Researcher: The target is a DUF6083 domain-containing protein from Streptomyces.

Target sequence: MTATLVRAEHGQPLPERAEAVPSPGAGKPMTCRYCLAPGRWHTTVGGAWIPMEPDPFPAYRVPARHRWRIAPDGTALPLGRAVPADTCRVSHFSVCPARPAPLESPELLARWRSHGGRG

Starting nanobody, numbered sequentially: EVQLVESGGGLVQAGGSLRLSCAASGFSVDDAQMGWYRQAPGKQRVVVASINNFGNTAYPDSVKGRFTISRDNAKNTVYLQMNSLKPEDTAVYYCAKFDMETMLPDHWGQGTQVTVSS

Computed backbone of the complex, before any changes:
Amino acid sequence: MTATLVRAEHGQPLPERAEAVPSPGAGKPMTCRYCLAPGRWHTTVGGAWIPMEPDPFPAYRVPARHRWRIAPDGTALPLGRAVPADTCRVSHFSVCPARPAPLESPELLARWRSHGGRG
Amino acid sequence: EVQLVESGGGLVQAGGSLRLSCAASGFSVDDAQMGWYRQAPGKQRVVVASINNFGNTAYPDSVKGRFTISRDNAKNTVYLQMNSLKPEDTAVYYCAKFDMETMLPDHWGQGTQVTVSS
């Protein structure tokens, strides 16, 4: 399964996936520099590295823009609403205390607080 | 004020090697995610190497084992070592800095031409 980046409205193309930029299927271990939470690095189609929470979340409890899935080759792909799934993965960036509290989601907020967030 | 300046491109015979450099200013490469992209005529710009702020690197299969991304924090410079070059590697190569909020490139260099003759 491949993901295609959307072309920008001003005519400048966003990178499209021409071929996979693989990472290990389980990701590379990481420890957040800010909150010390464990996580796993995966690559996106565009080559960026995104840190993931180590365990999946119930997808219906996660806002669509925060839902990810991991392809067998380790690539992190947006899940969104278009693909039905019982679980999804969530970036550590969505639940890190160095970032604003995810007030729209009780599930993400609980994780944010478990990483030391206050508020 | 973020600037990226690529150098090191040129003409090389198939099987040869080149090392590209990307001098960065306005931010520290040690704190950033950086990538090398290439664009052949009439084609989309595609990633060929990335490095995150922990030093993890990633490559598509077409260049894995031949290309190596690295950085020198003291010189604030990112490199792409390209070995065993093939005519299909001919492209303009761009250095990019990723935006850590969007996970997409937000700054690009002007590019450096690499031409691999058969």

Modeller: All structures and binding effects here are computed predictions, not laboratory measurements.

Researcher: What happens with phenylalanine in place of Asn56 in the binder's CDR2, plus tryptophan in place of Phe98 in CDR3?

Modeller: That variant underperforms the starting design in silico. Asn56 lies against the target's Lys28 and Trp49, and Phe98 against its Gly47 and Ala48. With both enlarged, no reliable binding arrangement emerges. Crowding is plausible, but neither mutation can be blamed alone.

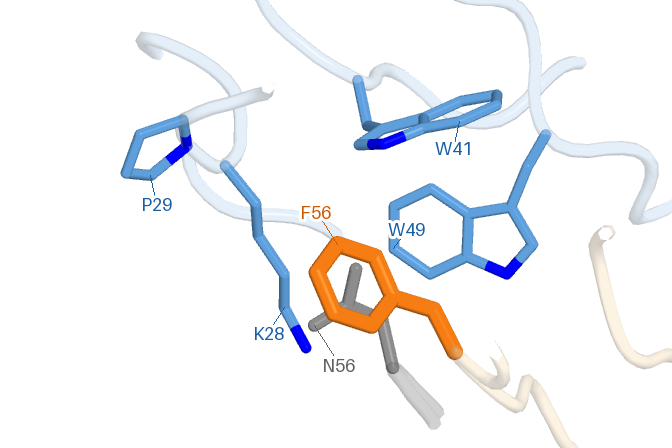
Phenylalanine in place of Asn56, with the old side chain gray, the new one orange, and target residues including Lys28 and Trp49 blue. Only one of the repeated predictions is pictured each time, with dashes for its possible hydrogen bonds; the discussion ignores those that don't recur across predictions.

Researcher: And histidine in place of Leu104, in CDR3?

Modeller: It is predicted to diminish binding, so the starting design stays. Leu104 has no consistent contact with the target, yet with histidine the binder's placement becomes uncertain. The contacts don't explain why.

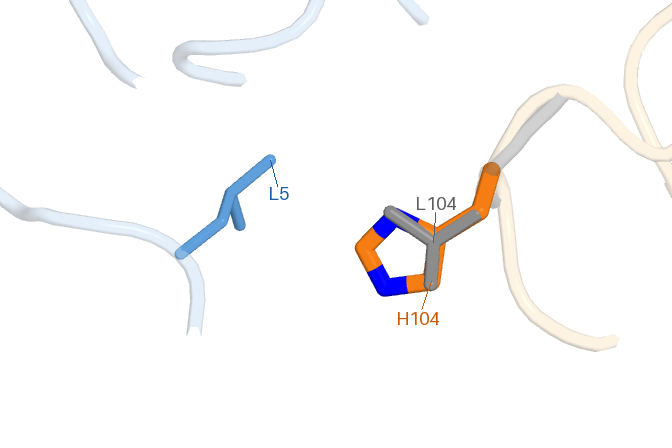
Histidine in place of Leu104, overlaid on the earlier design's pose, with target Leu5.

Researcher: What about aspartate in place of Phe54, in CDR2?

Modeller: This outperforms the starting design in silico and becomes the best design so far. Phe54 rests against the target's Arg33 and Trp41. Aspartate keeps the Trp41 contact and adds a hydrogen bond to it. In the binder's CDR1, Asp30 and Asp31 gain salt bridges to Arg33, and Asp30 a backbone hydrogen bond too, although binder Ser50 loses its packing against target Gly47. A small acidic side chain probably suits this arginine's surroundings better than a bulky ring.

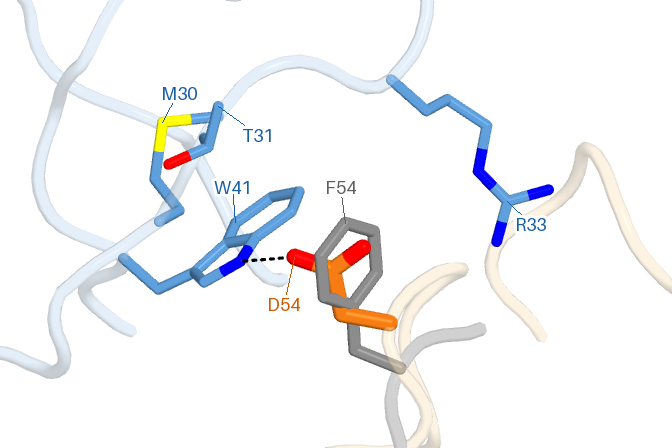
Aspartate in place of Phe54, with target Met30, Arg33 and Trp41.

Researcher: With Asp54 carried forward, how does tryptophan in place of Gln33 fare?

Modeller: It underperforms the best design so far by a wide margin in silico. Gln33, in CDR1, lies against target Trp49 and hydrogen bonds to its backbone. Tryptophan touches the target's Trp41, Ala48, Trp49 and Phe93 but gives up that bond, and binder Asp30 loses its links to target Arg33. Broader packing apparently cannot repay those polar losses.

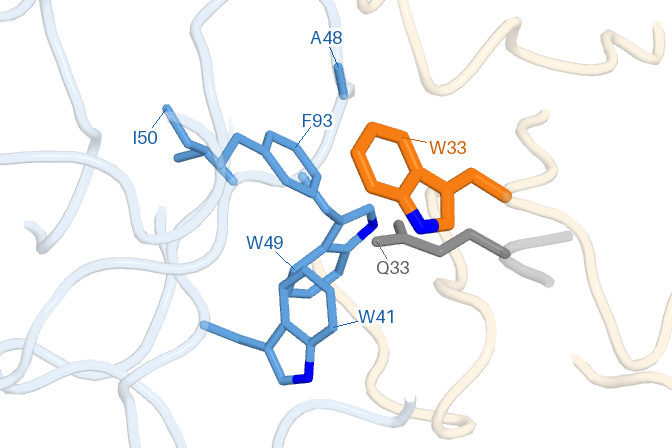
Tryptophan in place of Gln33, with target Trp41, Ala48, Trp49 and Phe93.

Researcher: Suppose tryptophan in place of Gln33 comes with tyrosine in place of Ile51.

Modeller: The pair is predicted to diminish binding sharply. Ile51, in CDR2, only grazes target Trp49, and the variant has no dependable bound structure. The Gln33 mutation does poorly by itself, so tyrosine's share is unclear.

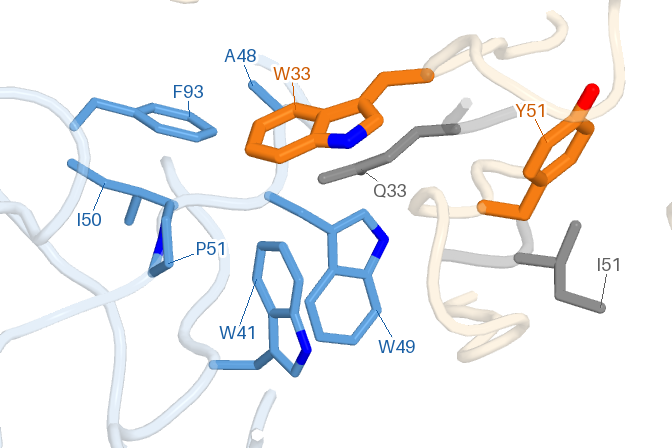
Tryptophan in place of Gln33 and tyrosine in place of Ile51, with target Trp41, Trp49 and Phe93.

Researcher: What does tyrosine in place of Gln33 do alone?

Modeller: In silico it underperforms heavily, so Gln33 stays. The ring meets the target's Trp41, Trp49 and Phe93, the binder shifts, and its Asp31 gains a hydrogen bond to target Tyr34. Both aromatic replacements lose the bond to the Trp49 backbone, which suggests that glutamine's slender shape and polar amide matter here.

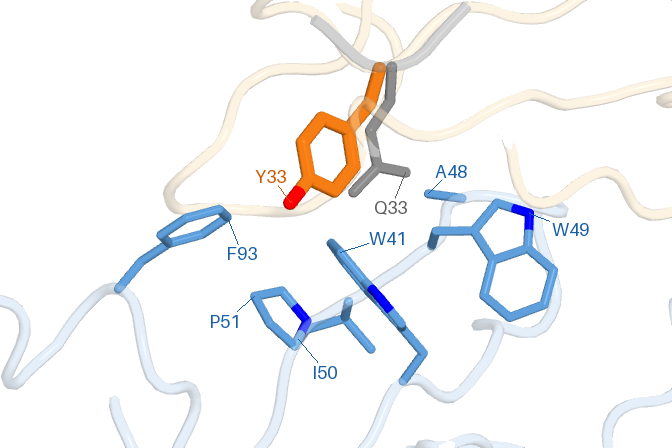
Tyrosine in place of Gln33, with target Trp41, Trp49 and Phe93.

Researcher: How about glycine in place of Met103, in CDR3?

Modeller: Predicted binding is about the same, and the mutation is not kept. Methionine sits against the target's Ala48, Ile50 and Phe93, whereas glycine only brushes its Thr44, Ala48 and Ile50. The binder moves: its Asp31 trades the salt bridge with target Arg33 for a hydrogen bond to target Tyr34, and its Ser50 settles against target Gly47. That rearrangement may offset the missing side chain.

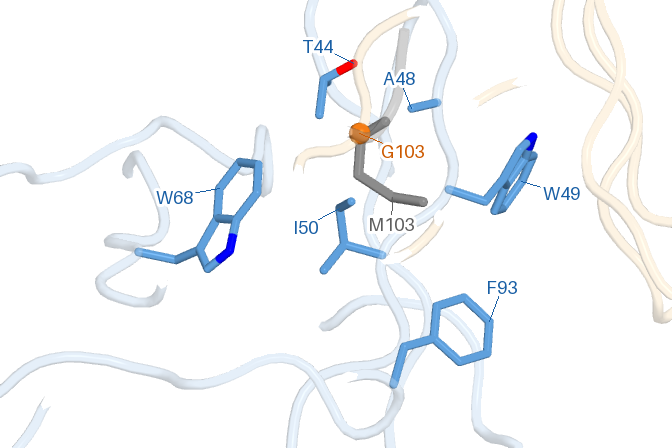
Glycine in place of Met103, with target Thr44, Ala48, Ile50 and Phe93.

Researcher: And tyrosine in place of Leu104?

Modeller: It performs on a par with the best design so far in silico, so leucine remains. Tyrosine reaches target Leu5, where leucine has no regular partner, but this peripheral contact seems to add little.

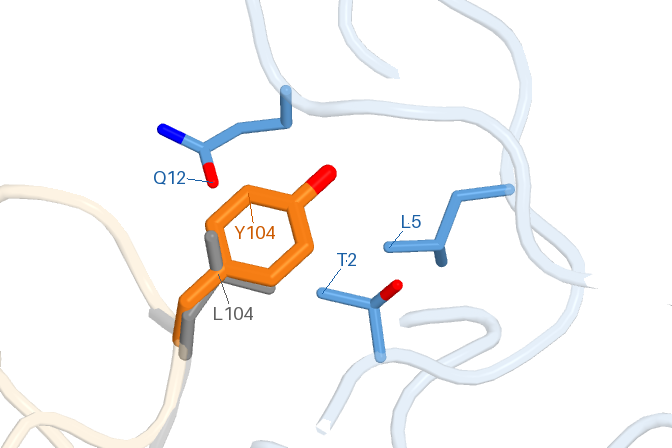
Tyrosine in place of Leu104, with target Thr2, Leu5 and Gln12.

Researcher: What comes of phenylalanine in place of Asn52, in CDR2?

Modeller: That is predicted to diminish binding greatly. Asn52 nestles against the target's Trp41 and Trp49, and with phenylalanine the binder cannot be placed reliably. Aromatic rings often pair well with tryptophans, but there may be no room for one here.

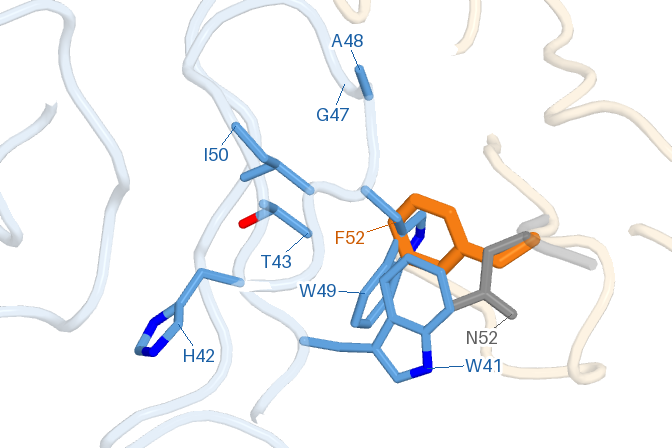
Phenylalanine in place of Asn52, overlaid on the earlier design's pose, with target Trp41 and Trp49.

Researcher: Nearby, what about histidine in place of Ser50?

Modeller: This variant underperforms severely in silico. Serine hydrogen bonds to target Trp49 and to the backbone of target Gly47, while histidine leaves the complex poorly defined. Its ring is probably too large to reproduce the bonds of a small hydroxyl.

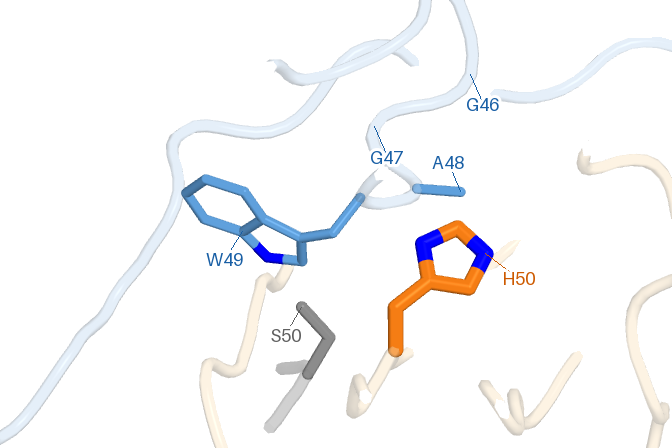
Histidine in place of Ser50, with target Gly46, Gly47, Ala48 and Trp49.

Researcher: Take tryptophan in place of Asn52 together with phenylalanine in place of Met100.

Modeller: Together they are predicted to diminish binding steeply. Asn52 contacts the target's Trp41 and Trp49, and Met100, in CDR3, leans on its Phe93. The variant has no convincing binding mode. Excess bulk at position 52 would fit, but the Met100 mutation cannot be judged separately.

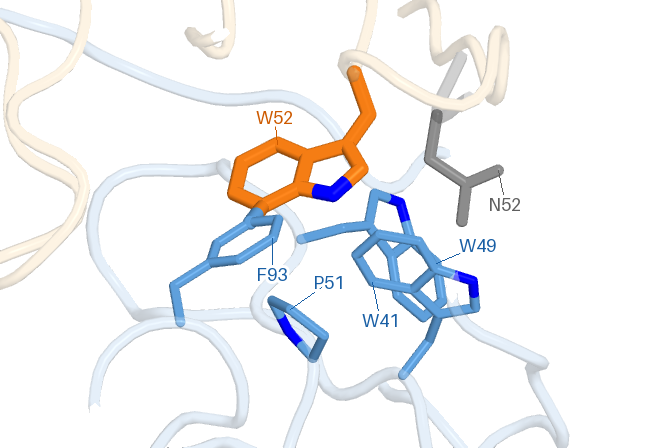
Tryptophan in place of Asn52, with target Trp41, Trp49 and Phe93.

Researcher: And arginine in place of Asn52, with tryptophan in place of Phe98?

Modeller: In silico, that combination underperforms by a long way. The original residues cover the target's Trp41, Trp49, Gly47 and Ala48, but where their replacements sit is uncertain. Arginine is long and brings positive charge toward a site containing target Arg33, though either mutation could be responsible.

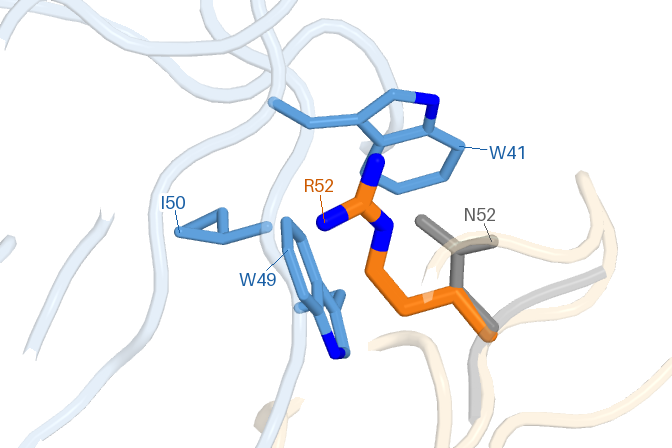
Arginine in place of Asn52, overlaid on the earlier design's pose, with target Trp41, Trp49 and Ile50.

Researcher: How does isoleucine in place of Asp54 compare?

Modeller: It underperforms in silico, so aspartate is retained. Isoleucine still touches target Trp41, but its side chain cannot hydrogen bond to it. With phenylalanine also trailing aspartate, this position appears to reward polarity or negative charge over hydrophobic contact alone.

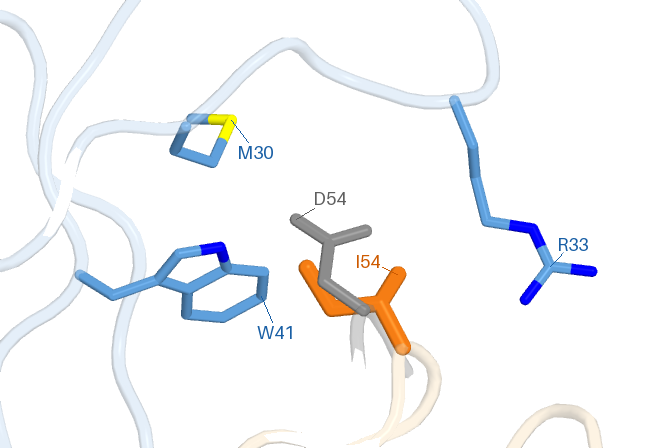
Isoleucine in place of Asp54, with target Met30, Arg33 and Trp41.

Researcher: What about valine in place of Leu104?

Modeller: Modelled binding is essentially unchanged, and valine is not adopted. Neither residue holds a lasting contact with the target. Leucine, tyrosine and valine all seem acceptable here, leaving the histidine result unexplained.

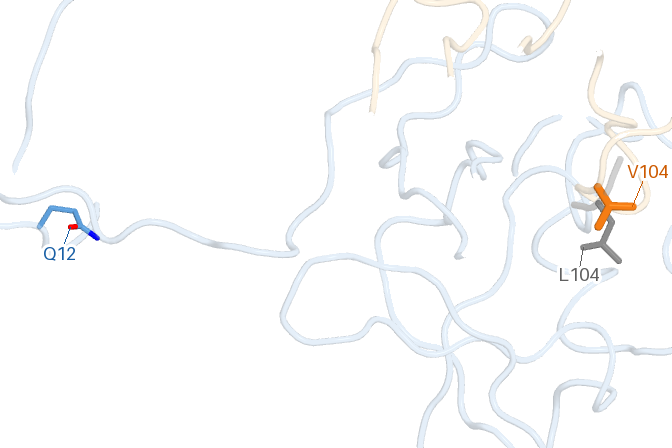
Valine in place of Leu104, with target Gln12.

Researcher: And methionine in place of Asn52?

Modeller: It is predicted to diminish binding drastically. Asparagine's fit against the target's Trp41 and Trp49 gives way to an unresolved complex. Every replacement tried here is larger, whether aromatic, charged or flexible, suggesting a tight space, a need for the amide, or both.

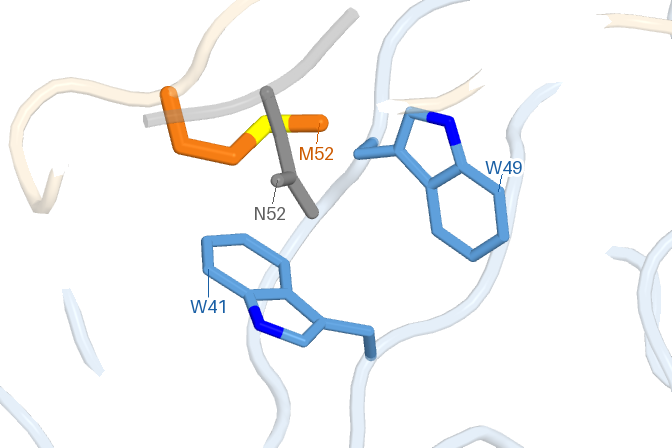
Methionine in place of Asn52, with target Trp41 and Trp49.

Researcher: Next door in CDR2, what does threonine in place of Asn53 do?

Modeller: It is predicted to boost binding, and joins Asp54 in the best design so far. Asn53 makes a backbone hydrogen bond to target Arg33 and rests on target Trp41, while threonine only skims both. The binder's Asp30 also loses its bonds to Arg33. On the other hand, binder Val46 gains contact with target Ala18, and binder Arg71 no longer sits near Arg33. Less repulsion between the arginines may help, but the contacts don't clearly explain the gain.

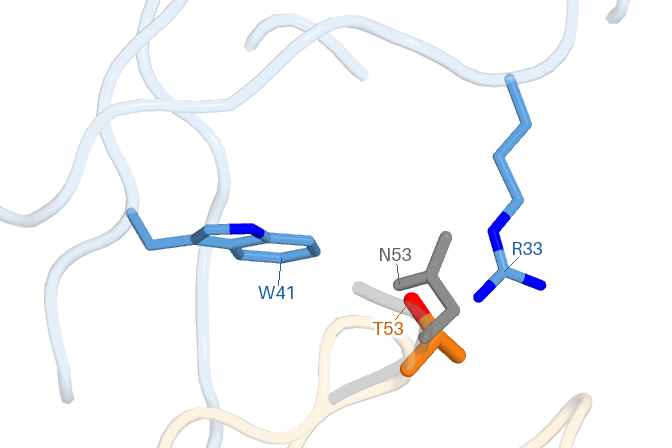
Threonine in place of Asn53, with target Arg33 and Trp41.

Researcher: From there, what about tyrosine in place of Ala58, plus valine in place of Met103?

Modeller: This variant outperforms the best design so far in silico, and both mutations are kept. Ala58, in CDR2, touches only target Trp49, whereas tyrosine also spans the target's Thr43 and Gly47. Valine keeps contact with target Ile50 and exchanges the target's Ala48 and Phe93 for its Trp68.

The binder shifts, restoring its Asp30 bonds to target Arg33 and bringing its Gln33 against target Ala48. Its framework residues Tyr37, Val46 and Val47 lose contacts with the target's Gly46, Ala18 and Val21, respectively. Better loop packing may outweigh those losses, but neither mutation can take the credit alone.

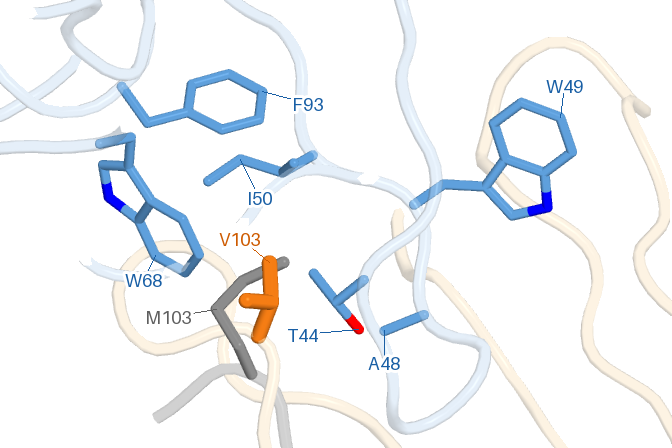
Valine in place of Met103, with target Ala48, Ile50, Trp68 and Phe93.

Researcher: And isoleucine in place of Asn56, with leucine in place of Val103?

Modeller: The pair underperforms in silico and is set aside. Isoleucine adds the target's Lys28 and Trp41 to asparagine's contact with Trp49, while leucine keeps target Ile50 but swaps Trp68 for Ala48. The binder's Tyr37 and Ser50 regain hydrogen bonds. However, its Asp30 loses the salt bridge to target Arg33, and its Gln33 and Glu101 stop packing against the target's Ala48 and Arg99, respectively. Those losses may dominate, though the two mutations' effects cannot be separated.

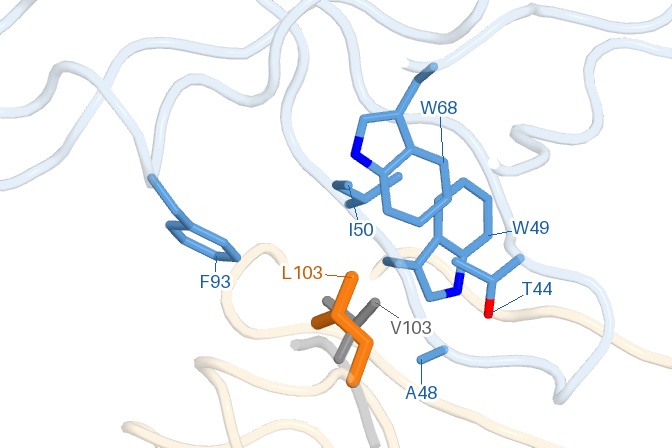
Leucine in place of Val103, with target Ala48, Ile50 and Trp68.

Researcher: Which design comes out best overall?

Modeller: The one with threonine in place of Asn53, aspartate in place of Phe54, tyrosine in place of Ala58 and valine in place of Met103. It far outperforms the starting design in silico, and its interface is predicted with confidence.

Its sequence is: EVQLVESGGGLVQAGGSLRLSCAASGFSVDDAQMGWYRQAPGKQRVVVASINTDGNTYYPDSVKGRFTISRDNAKNTVYLQMNSLKPEDTAVYYCAKFDMETVLPDHWGQGTQVTVSS

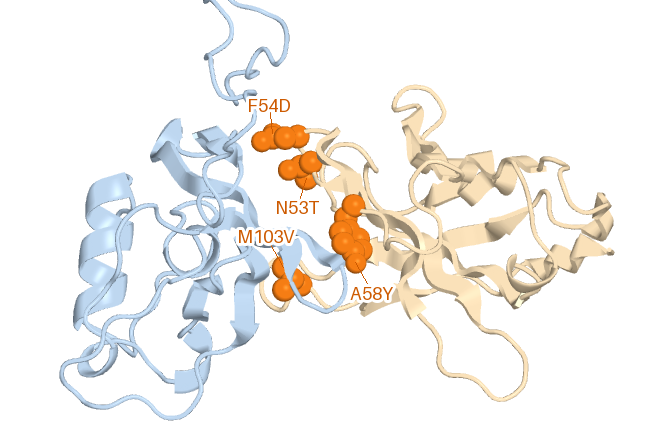
The whole final complex, with the target pale blue, the binder pale orange and side chains that differ from the start as orange spheres.

Researcher: So what does this target want from a binder?

Modeller: The predictions favor a close fit around the target's Trp41 and the strand running from Gly47 to Ile50. Modestly sized polar binder residues form the core: Gln33 and Ser50 hydrogen bond to that strand's backbone, and Asn52 fits against both tryptophans. Acidic binder residues are favored beside it, with Asp54 bonding to target Trp41, and Asp30 and Asp31 pairing with target Arg33. Threonine is preferred to asparagine at position 53, for unclear reasons.

Around this core, the binder's Tyr58 and Val103 are favored as a pair. Its Phe98 and Met100 supply hydrophobic contact with the target's Ala48 and Phe93, and its Glu101 forms a salt bridge with target Arg99, although no variant isolates those contributions.

The predictions argue against aromatic rings at binder positions 33 and 50, larger residues at 52 and hydrophobic ones at 54, and show no benefit from the changes at 104. Added packing is favored only where the core's backbone hydrogen bonds survive.